# Swapping side chains on a nanobody against ferrous iron transport protein A

A surface made mostly of loops poses an awkward chemical problem. This one, on ferrous iron transport protein A from the Bacteroidota/Chlorobiota group, mixes greasy side chains with arginines, glycines and exposed backbone. A binder has to cover the nonpolar parts without stranding polar groups away from water.

Target sequence: MTIPLQMAQTGRMYKVVTVSGTDVQAQRIRELGVVLGAELIVLRRHPFGGPLEIQLATRKIGIRLGSVHVVVEPVAENPEPLQGSVH

Starting nanobody: QVQLQESGGGLVEAGGSLRLSCLGSGLFSRIYLSGWFRQAPGKEREFVASINAADGSTNYADSVKGRFTISRDNAKNTVYLQMSSLKPEDTAVYYCAGNDFSDRLVWGQGTQVTVSS

Backbone model:
């Protein structure tokens, strides 16, 4: 199952399968480590339009995807529960 | 602001079909990623399907692949979920969702789908 990152469930581990786009924002997202095969957890979405907060390895980062298309797939098993669980 | 309104839910027998509609109002052209989620009683809301307006790409939950089809009609500001080969396990409230340029999900109010055995 693949899902757009913006629609991924919070607290669950995913692996990146696509990062589309060649513009500056797509390049910045890739430079932050959101690249094919990277594993991440969505920590939080801001309810009033803020960056998507994610856990990448040991780092927590905020990213704005805009029109950049990031598709992920669930990593099987049990992602660790995290604080902040609602959209 | 964009508002989303679902319709087309109802009671259907197993093996049957339904088409859900999600009508967008306001700045619907700013919704570039649309999708459907569902929530069964006592369960977490789960992803069903998505469609990207920019390239038309779609994604489906494994449990619905081959049975459900998402589509978008930009002229009508409407996203559809065609559901076929329905099973009792598909019983849920179905929610339309859209993601605008600010990365915020906008949600509809939901429409009940009940599949009888």
């Amino acid at each position: 199952m693949t899902i757009p990152l913006q629609m991924a469930q919070t607290g669950r581990m995913y692996k990146v399968v696509t990062v589309s786009g060649t513009d500056v924002q797509a390049q910045r997202i890739r430079e932050l480590g959101v690249v094919l095969g990277a594993e991440l957890i969505v920590l939080r979405r801001h309810p009033f339009g803020g960056p998507l907060e994610i856990q990448l390895a040991t780092r927590k980062i905020g990213i704005r995807l805009g029109s950049v298309h990031v598709v992920v797939e669930p990593v099987a098993e049990n992602p660790e529960p995290l604080q902040g669980s609602v959209h | 602001q964009v508002q989303l309104q679902e319709s087309g839910g109802g009671l259907v027998e197993a093996g049957g079909s339904l088409r859900l509609s999600c009508l967008g109002s306001g700045l619907f052209s700013r919704i570039y990623l649309s999708g459907w989620f569902r929530q069964a009683p006592g369960k977490e809301r789960e992803f069903v399907a998505s469609i990207n307006a920019a390239d038309g790409s779609t994604n489906y939950a494994d449990s619905v692949k081959g049975r459900f089809t998402i589509s978008r009609d930009n002229a009508k500001n409407t996203v559809y979920l065609q559901m076929s080969s329905l099973k009792p396990e598909d019983t849920a409230v179905y929610y339309c969702a859209g993601n605008d340029f600010s990365d915020r999900l906008v949600w509809g109010q939901g429409t009940q789908v009940t599949v009888s055995s």

Every structure and outcome here was computed, with no binding measurements behind it. Numbering runs sequentially along each chain, without an antibody scheme. Swaps were always in the nanobody, and each variant was built on and compared with the working design, the best so far. The starting nanobody had no dependable predicted pose.

## F101Y, D103E and L105I

These conservative swaps changed CDR3, the third binding loop, where the old residues had no assignable contacts. The variant scored below the start. Adding a hydroxyl, lengthening an acid and moving a branch left the pose unresolved.

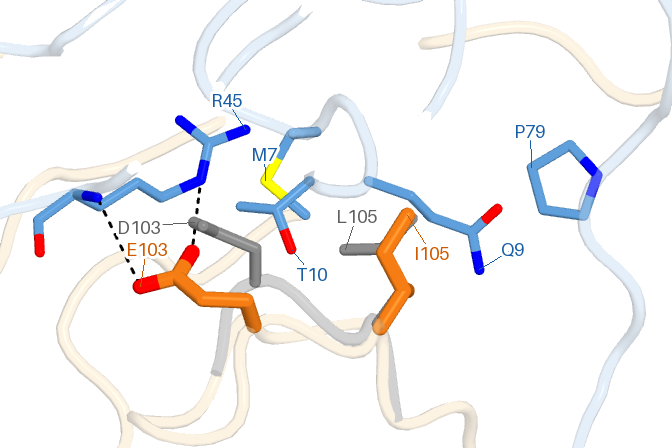
D103E and L105I near target M7, Q9 and R45, with the old binder overlaid on the new pose (old side chains gray, new orange, target blue). Here and below, any dashes link polar atoms that lie close in one sampled model; the text counts only contacts that most of the models share.

## Y32Q and S34M

In CDR1, a ring became an amide and a small serine became methionine, neither with known partners. This pair also scored below the start. With the pose still uncertain, contacts offered no explanation.

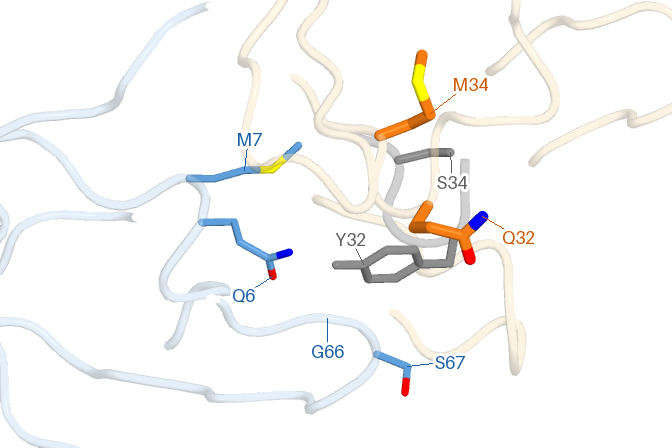
Y32Q and S34M with target Q6, M7, G66 and S67.

## S50R, D55E and F101T

Two CDR2 side chains grew longer and CDR3 lost a ring, again with no established contacts at stake. The modelled interface deteriorated and no reliable pose emerged, so the starting sequence stayed.

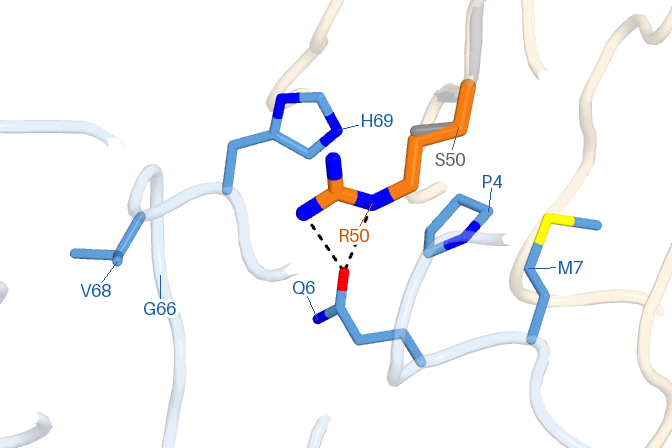
S50R near target P4, Q6 and H69, with the old binder overlaid on the new pose.

## N52R, S57F and N99S

Arginine and phenylalanine replaced small polar residues in CDR2, while CDR3 traded asparagine for serine. None of the originals had a defined partner. The modelled interface improved, and this became the working design.

A credible pose appeared. R52 hydrogen-bonded to target H69, both R52 and F57 packed against that histidine, and S99 grazed target Q6. Histidine offers both a flat face and polar nitrogens, which plausibly suited the pair, though no swap could take sole credit.

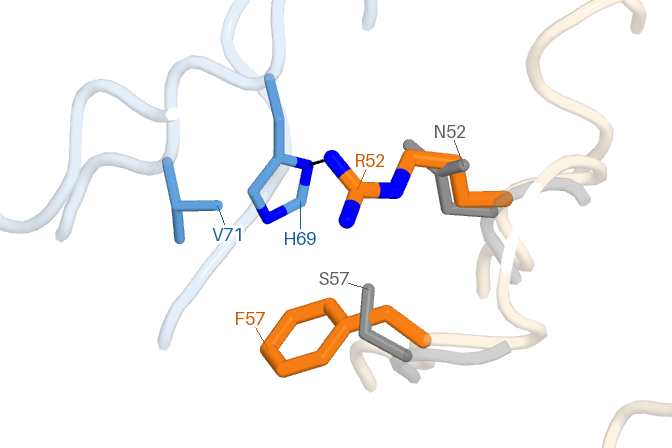
N52R and S57F with target H69 and V71.

## S102N

In CDR3, S102 formed a backbone-to-backbone hydrogen bond with target G50. Asparagine scored above serine and was carried forward. It kept that bond and added one to target R64, probably because the longer amide could reach a partner that serine could not.

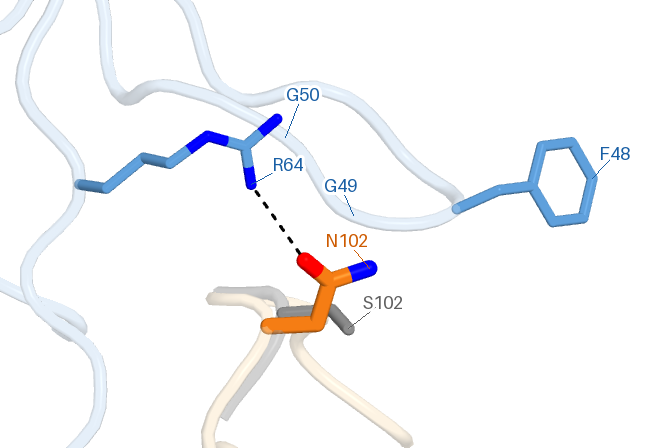
S102N with target F48, G49, G50 and R64.

## D103A and R104L

D103 lay against target R64 and L65 and hydrogen-bonded to the backbone of L65 and G66, while R104 rested on target F48. With both CDR3 charges removed, the modelled interface deteriorated sharply and the pose became unreliable. Alanine cannot accept side-chain hydrogen bonds, a likely cost, although R104L may have contributed.

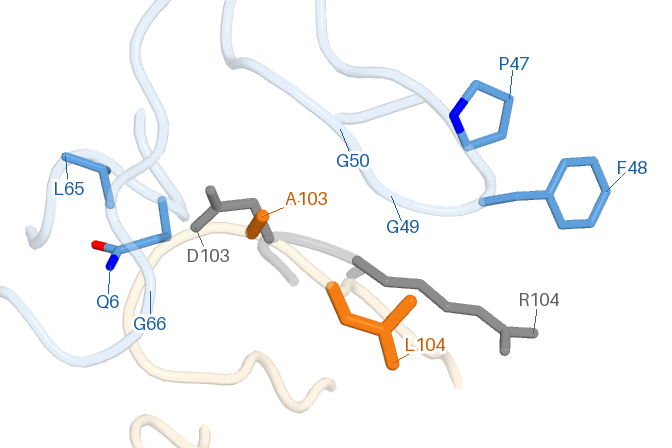
D103A and R104L near target F48, L65 and G66, overlaid on the earlier pose.

## L33I

CDR1's L33 nestled against target P4, Q6 and M7. Its isomer, isoleucine, scored far below the working design, with no trustworthy pose. Isoleucine branches closer to the backbone and may have fitted poorly among these particular neighbours, but the contacts did not explain so large a drop.

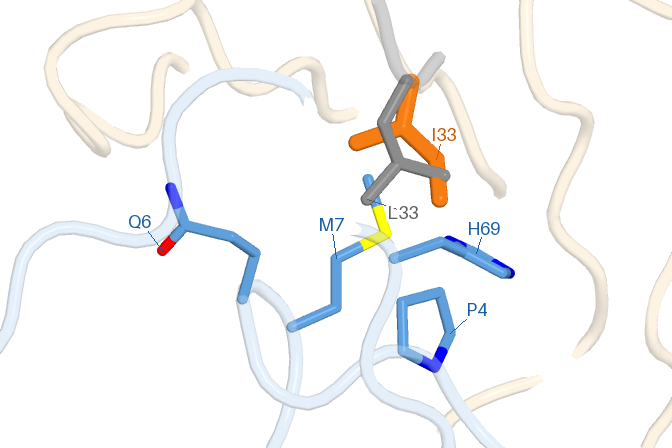
L33I with target P4, Q6, M7 and H69.

## L105R

L105, late in CDR3, packed against target M7. Arginine there made the modelled interface deteriorate severely, leaving no dependable pose. A positive charge probably sat badly beside the nonpolar methionine, and target R45 may have repelled it.

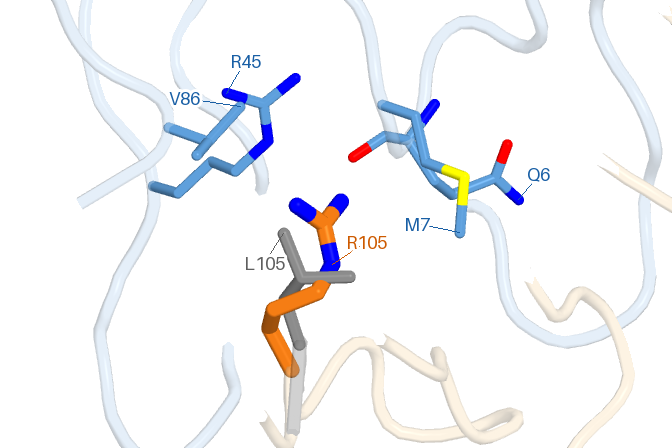
L105R near target M7 and R45, overlaid on the earlier pose.

## L33W and A97M

Both swaps added bulk near target M7, which L33 contacted along with P4 and Q6, and which CDR3's A97 only brushed. The variant scored far below the working design and lost its clear pose. Crowding was a plausible cause, from either swap or both.

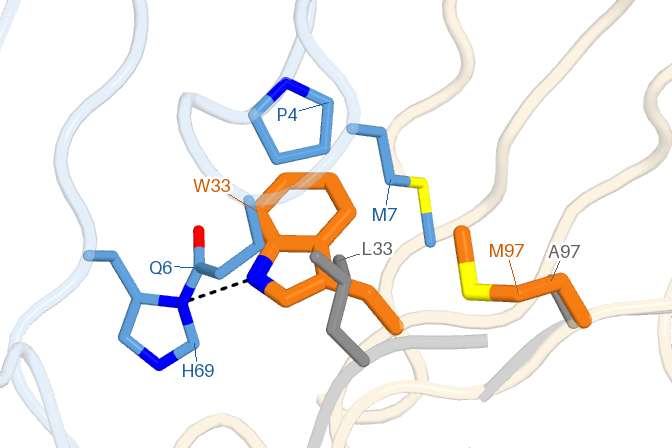
L33W and A97M with target P4, Q6 and M7.

## N59L

N59 in CDR2 hydrogen-bonded to target T2 and lay along T2, I3 and P4. Leucine scored about level, so asparagine stayed.

L59 gave up the bond, kept the packing and reached target V71. Elsewhere, nanobody A61 met target M1, and nanobody R104 bonded to the backbone of target P47. These gains may have offset the lost bond.

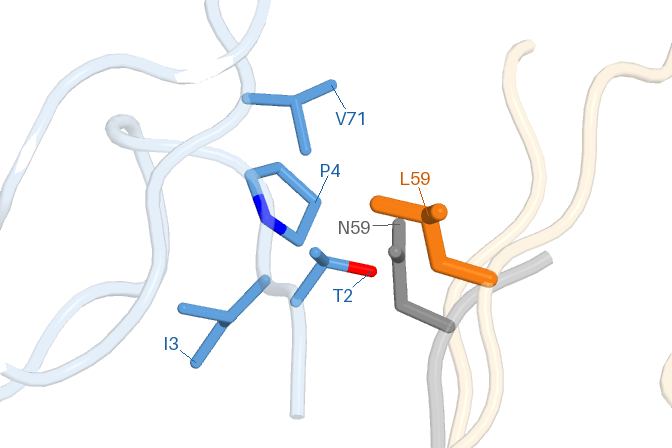
N59L with target T2, I3, P4 and V71.

## N102Y and R104W

Large aromatics replaced N102, which bonded to target G50 and R64, and R104, which leaned on target F48. The modelled interface deteriorated steeply, and no convincing pose remained. The rings may have been too bulky for this stretch of CDR3, which also lost its amide.

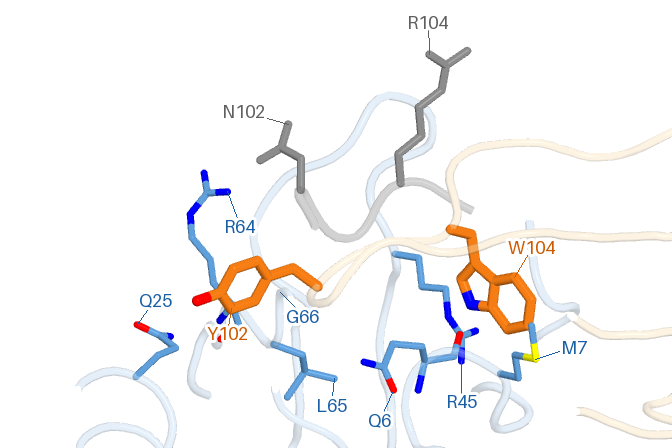
N102Y and R104W near target R45, R64 and L65, overlaid on the earlier pose.

## D55G and A97V

D55 in CDR2 had no lasting target contact, and A97 just skimmed target M7. The variant scored above the working design and replaced it.

V97 now packed against M7, while G55 still had no steady partner. Nanobody D103 shifted its packing from target R64 to L52, and nanobody L105 left M7. Valine plausibly filled a small nonpolar gap, but glycine could also have helped by relaxing CDR2.

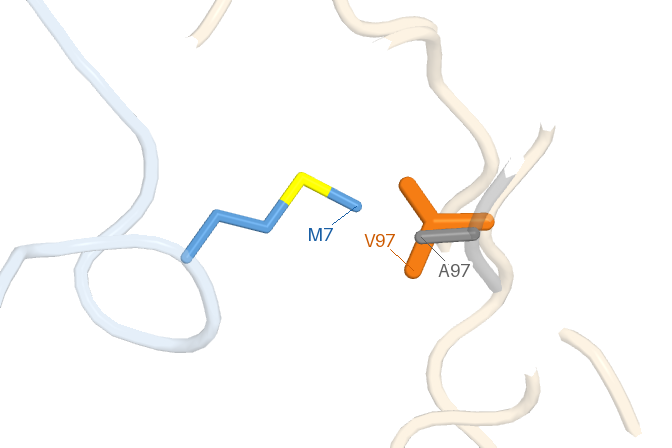
A97V with target M7.

## L33R and L105F

L33 still lay on target P4, Q6 and M7, whereas L105 now rested against target R45. Swapping both scored far below the working design, and the pose became uncertain. Burying arginine against proline and methionine was likely costly, though the new phenylalanine could share the blame.

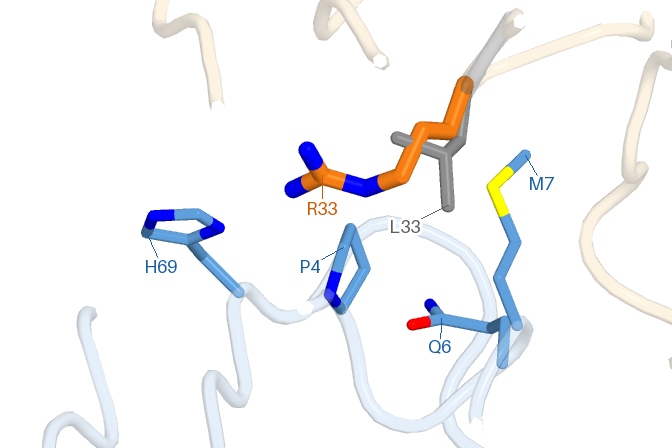
L33R near target P4, Q6 and M7, overlaid on the earlier pose.

## R52F, N102S and L105I

R52 bonded to and packed on target H69, N102 engaged target G49, G50 and R64, and L105 touched target R45. The modelled interface deteriorated, though a pose survived.

F52 packed on target P4 and H69 without a hydrogen bond, S102 kept only the G50 backbone bond, and I105 grazed target Q6. Nanobody S99 and D103 lost their packing on target Q6 and L52, respectively. The missing hydrogen bonds probably mattered, consistent with the earlier gain from S102N.

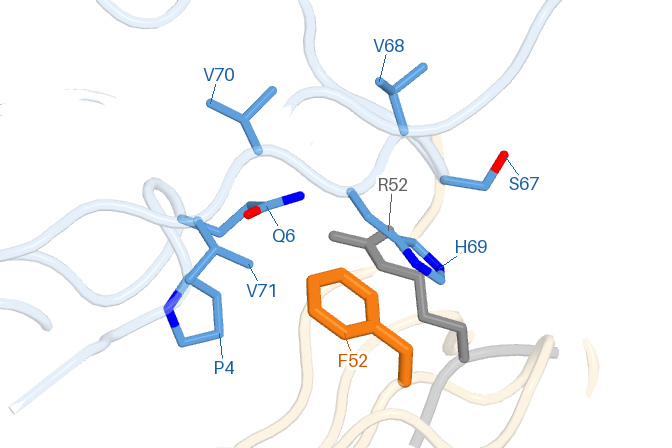
R52F with target P4, S67, V68 and H69.

## G35L, R52N and F101M

G35 in CDR1 and F101 in CDR3 made only glancing contact with target M7 and G66, respectively, while R52 held target H69. This variant scored far below the working design, without a reliable pose. Asparagine may have fallen short of H69, or leucine may have overfilled the glycine's space.

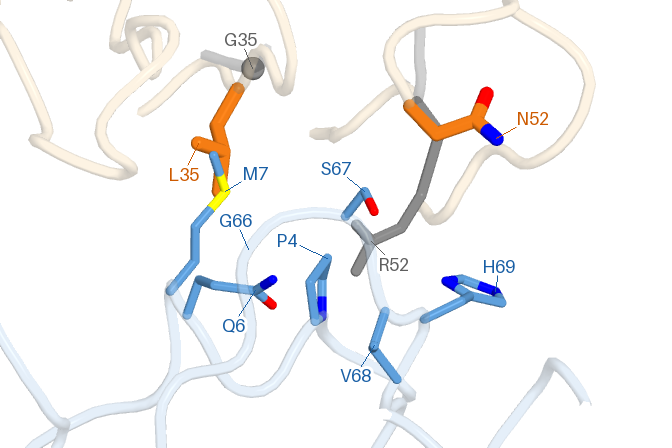
R52N and G35L near target M7 and H69, overlaid on the earlier pose.

## N59S

N59 was hydrogen-bonded to target T2 and packed on T2 and P4. With serine, the modelled interface deteriorated. S59 scarcely reached either residue, and nanobody F47 lost contact with target M7. Since leucine had also dropped the bond yet scored level, enough bulk to pack seemed the main requirement.

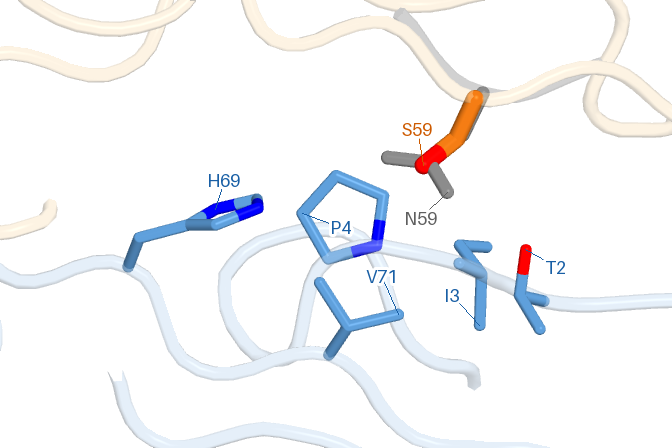
N59S with target T2, I3 and P4.

## L33A, S34D and R104S

These swaps trimmed L33 from target P4, Q6 and M7, put an acid where S34 brushed M7, and shortened R104 over target F48. The modelled interface deteriorated badly, leaving the pose undefined. Lost packing and a charge near methionine were both plausible causes.

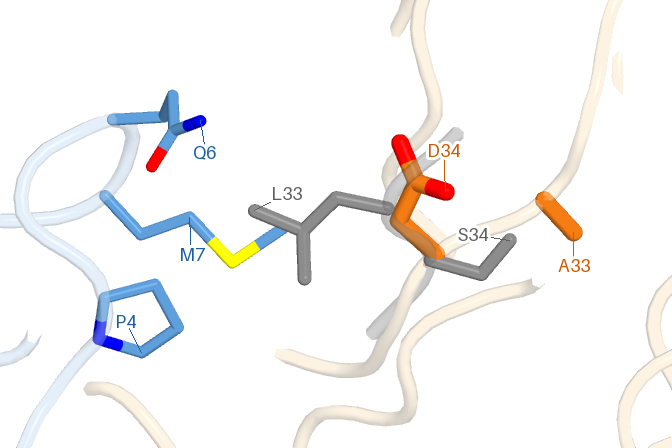
L33A and S34D near target P4, Q6 and M7, overlaid on the earlier pose.

## L33I with G55 and V97 in place

Isoleucine again replaced the leucine lying on target P4, Q6 and M7. This time it scored above the working design and was kept.

I33 touched the same residues, and nanobody F47 lost its M7 contact, so the contacts did not explain the gain. Only D55G and A97V separated this variant from the earlier L33I. Perhaps V97 had reshaped the space around M7 to suit isoleucine.

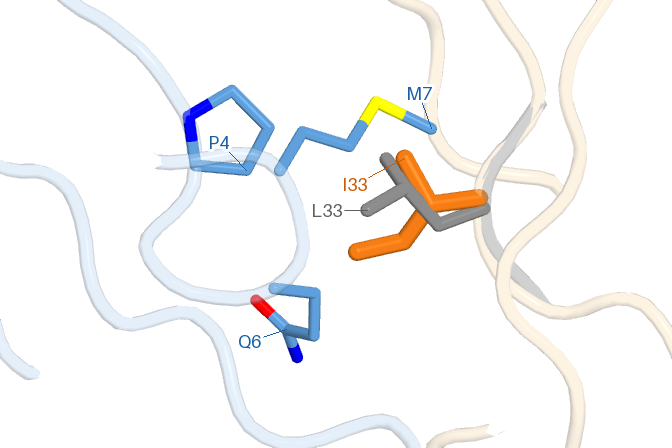
L33I with target P4, Q6 and M7.

## S50D and V97A

S50 in CDR2 sat against target P4, and V97 against target M7. Changing both scored far below the working design, with no secure pose. Earlier designs had held a pose with A97, which cast suspicion on burying an acid against proline, although I33 may have depended on V97.

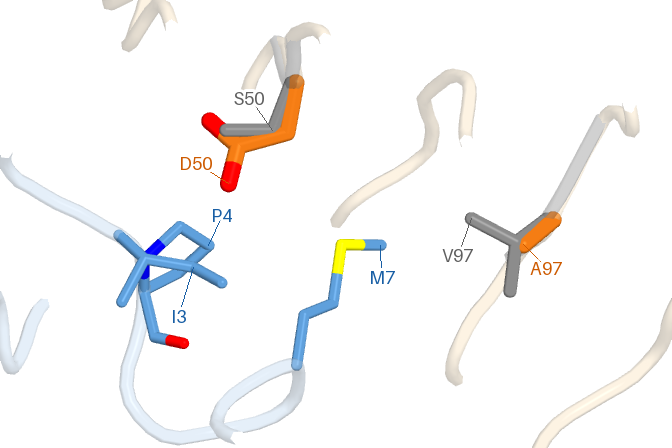
S50D and V97A near target I3, P4 and M7, overlaid on the earlier pose.

## The final design

The best design carried L33I, N52R, D55G, S57F, A97V, N99S and S102N. It scored far above the start, with a confidently predicted interface.

Final nanobody: QVQLQESGGGLVEAGGSLRLSCLGSGLFSRIYISGWFRQAPGKEREFVASIRAAGGFTNYADSVKGRFTISRDNAKNTVYLQMSSLKPEDTAVYYCVGSDFNDRLVWGQGTQVTVSS

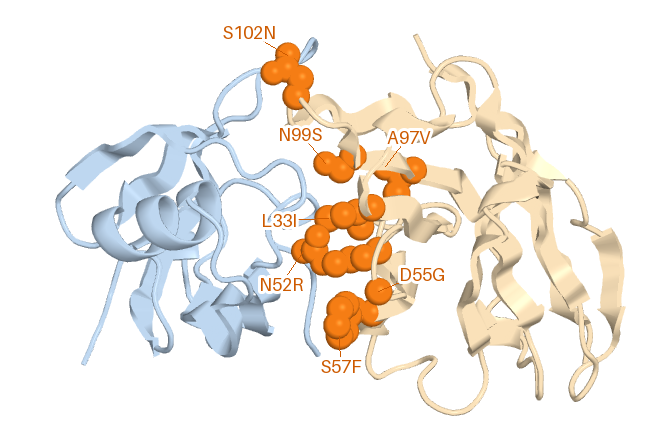
The final complex, target pale blue and nanobody pale orange, with side chains that differ from the start as orange spheres.

## What this target wants

Around target P4 and M7, the predictions favored close, uncharged packing. Nanobody I33, V97 and framework F37 covered M7, while S50 and framework F47 met P4. Isoleucine at 33 was favored only with G55 and V97 present. Along target T2 to P4, nanobody position 59 needed a medium-sized side chain, either asparagine or leucine.

At target H69, the predictions favored a long hydrogen-bond donor beside an aromatic ring. Nanobody R52 and F57 both packed there, with R52 finally bonding to the backbone of target S67 and V68.

In CDR3, they favored an amide at 102 for target R64 and retaining D103 for the backbone of target L65 and G66, with R104 on target F48 and L105 on target R45.

The predictions argued against arginine at nanobody 105 and serine at 59. Less certainly, because those swaps came in groups, they also discouraged new charges beside target P4 and M7, very large or very small residues at nanobody 33, and bulky rings at 102 and 104.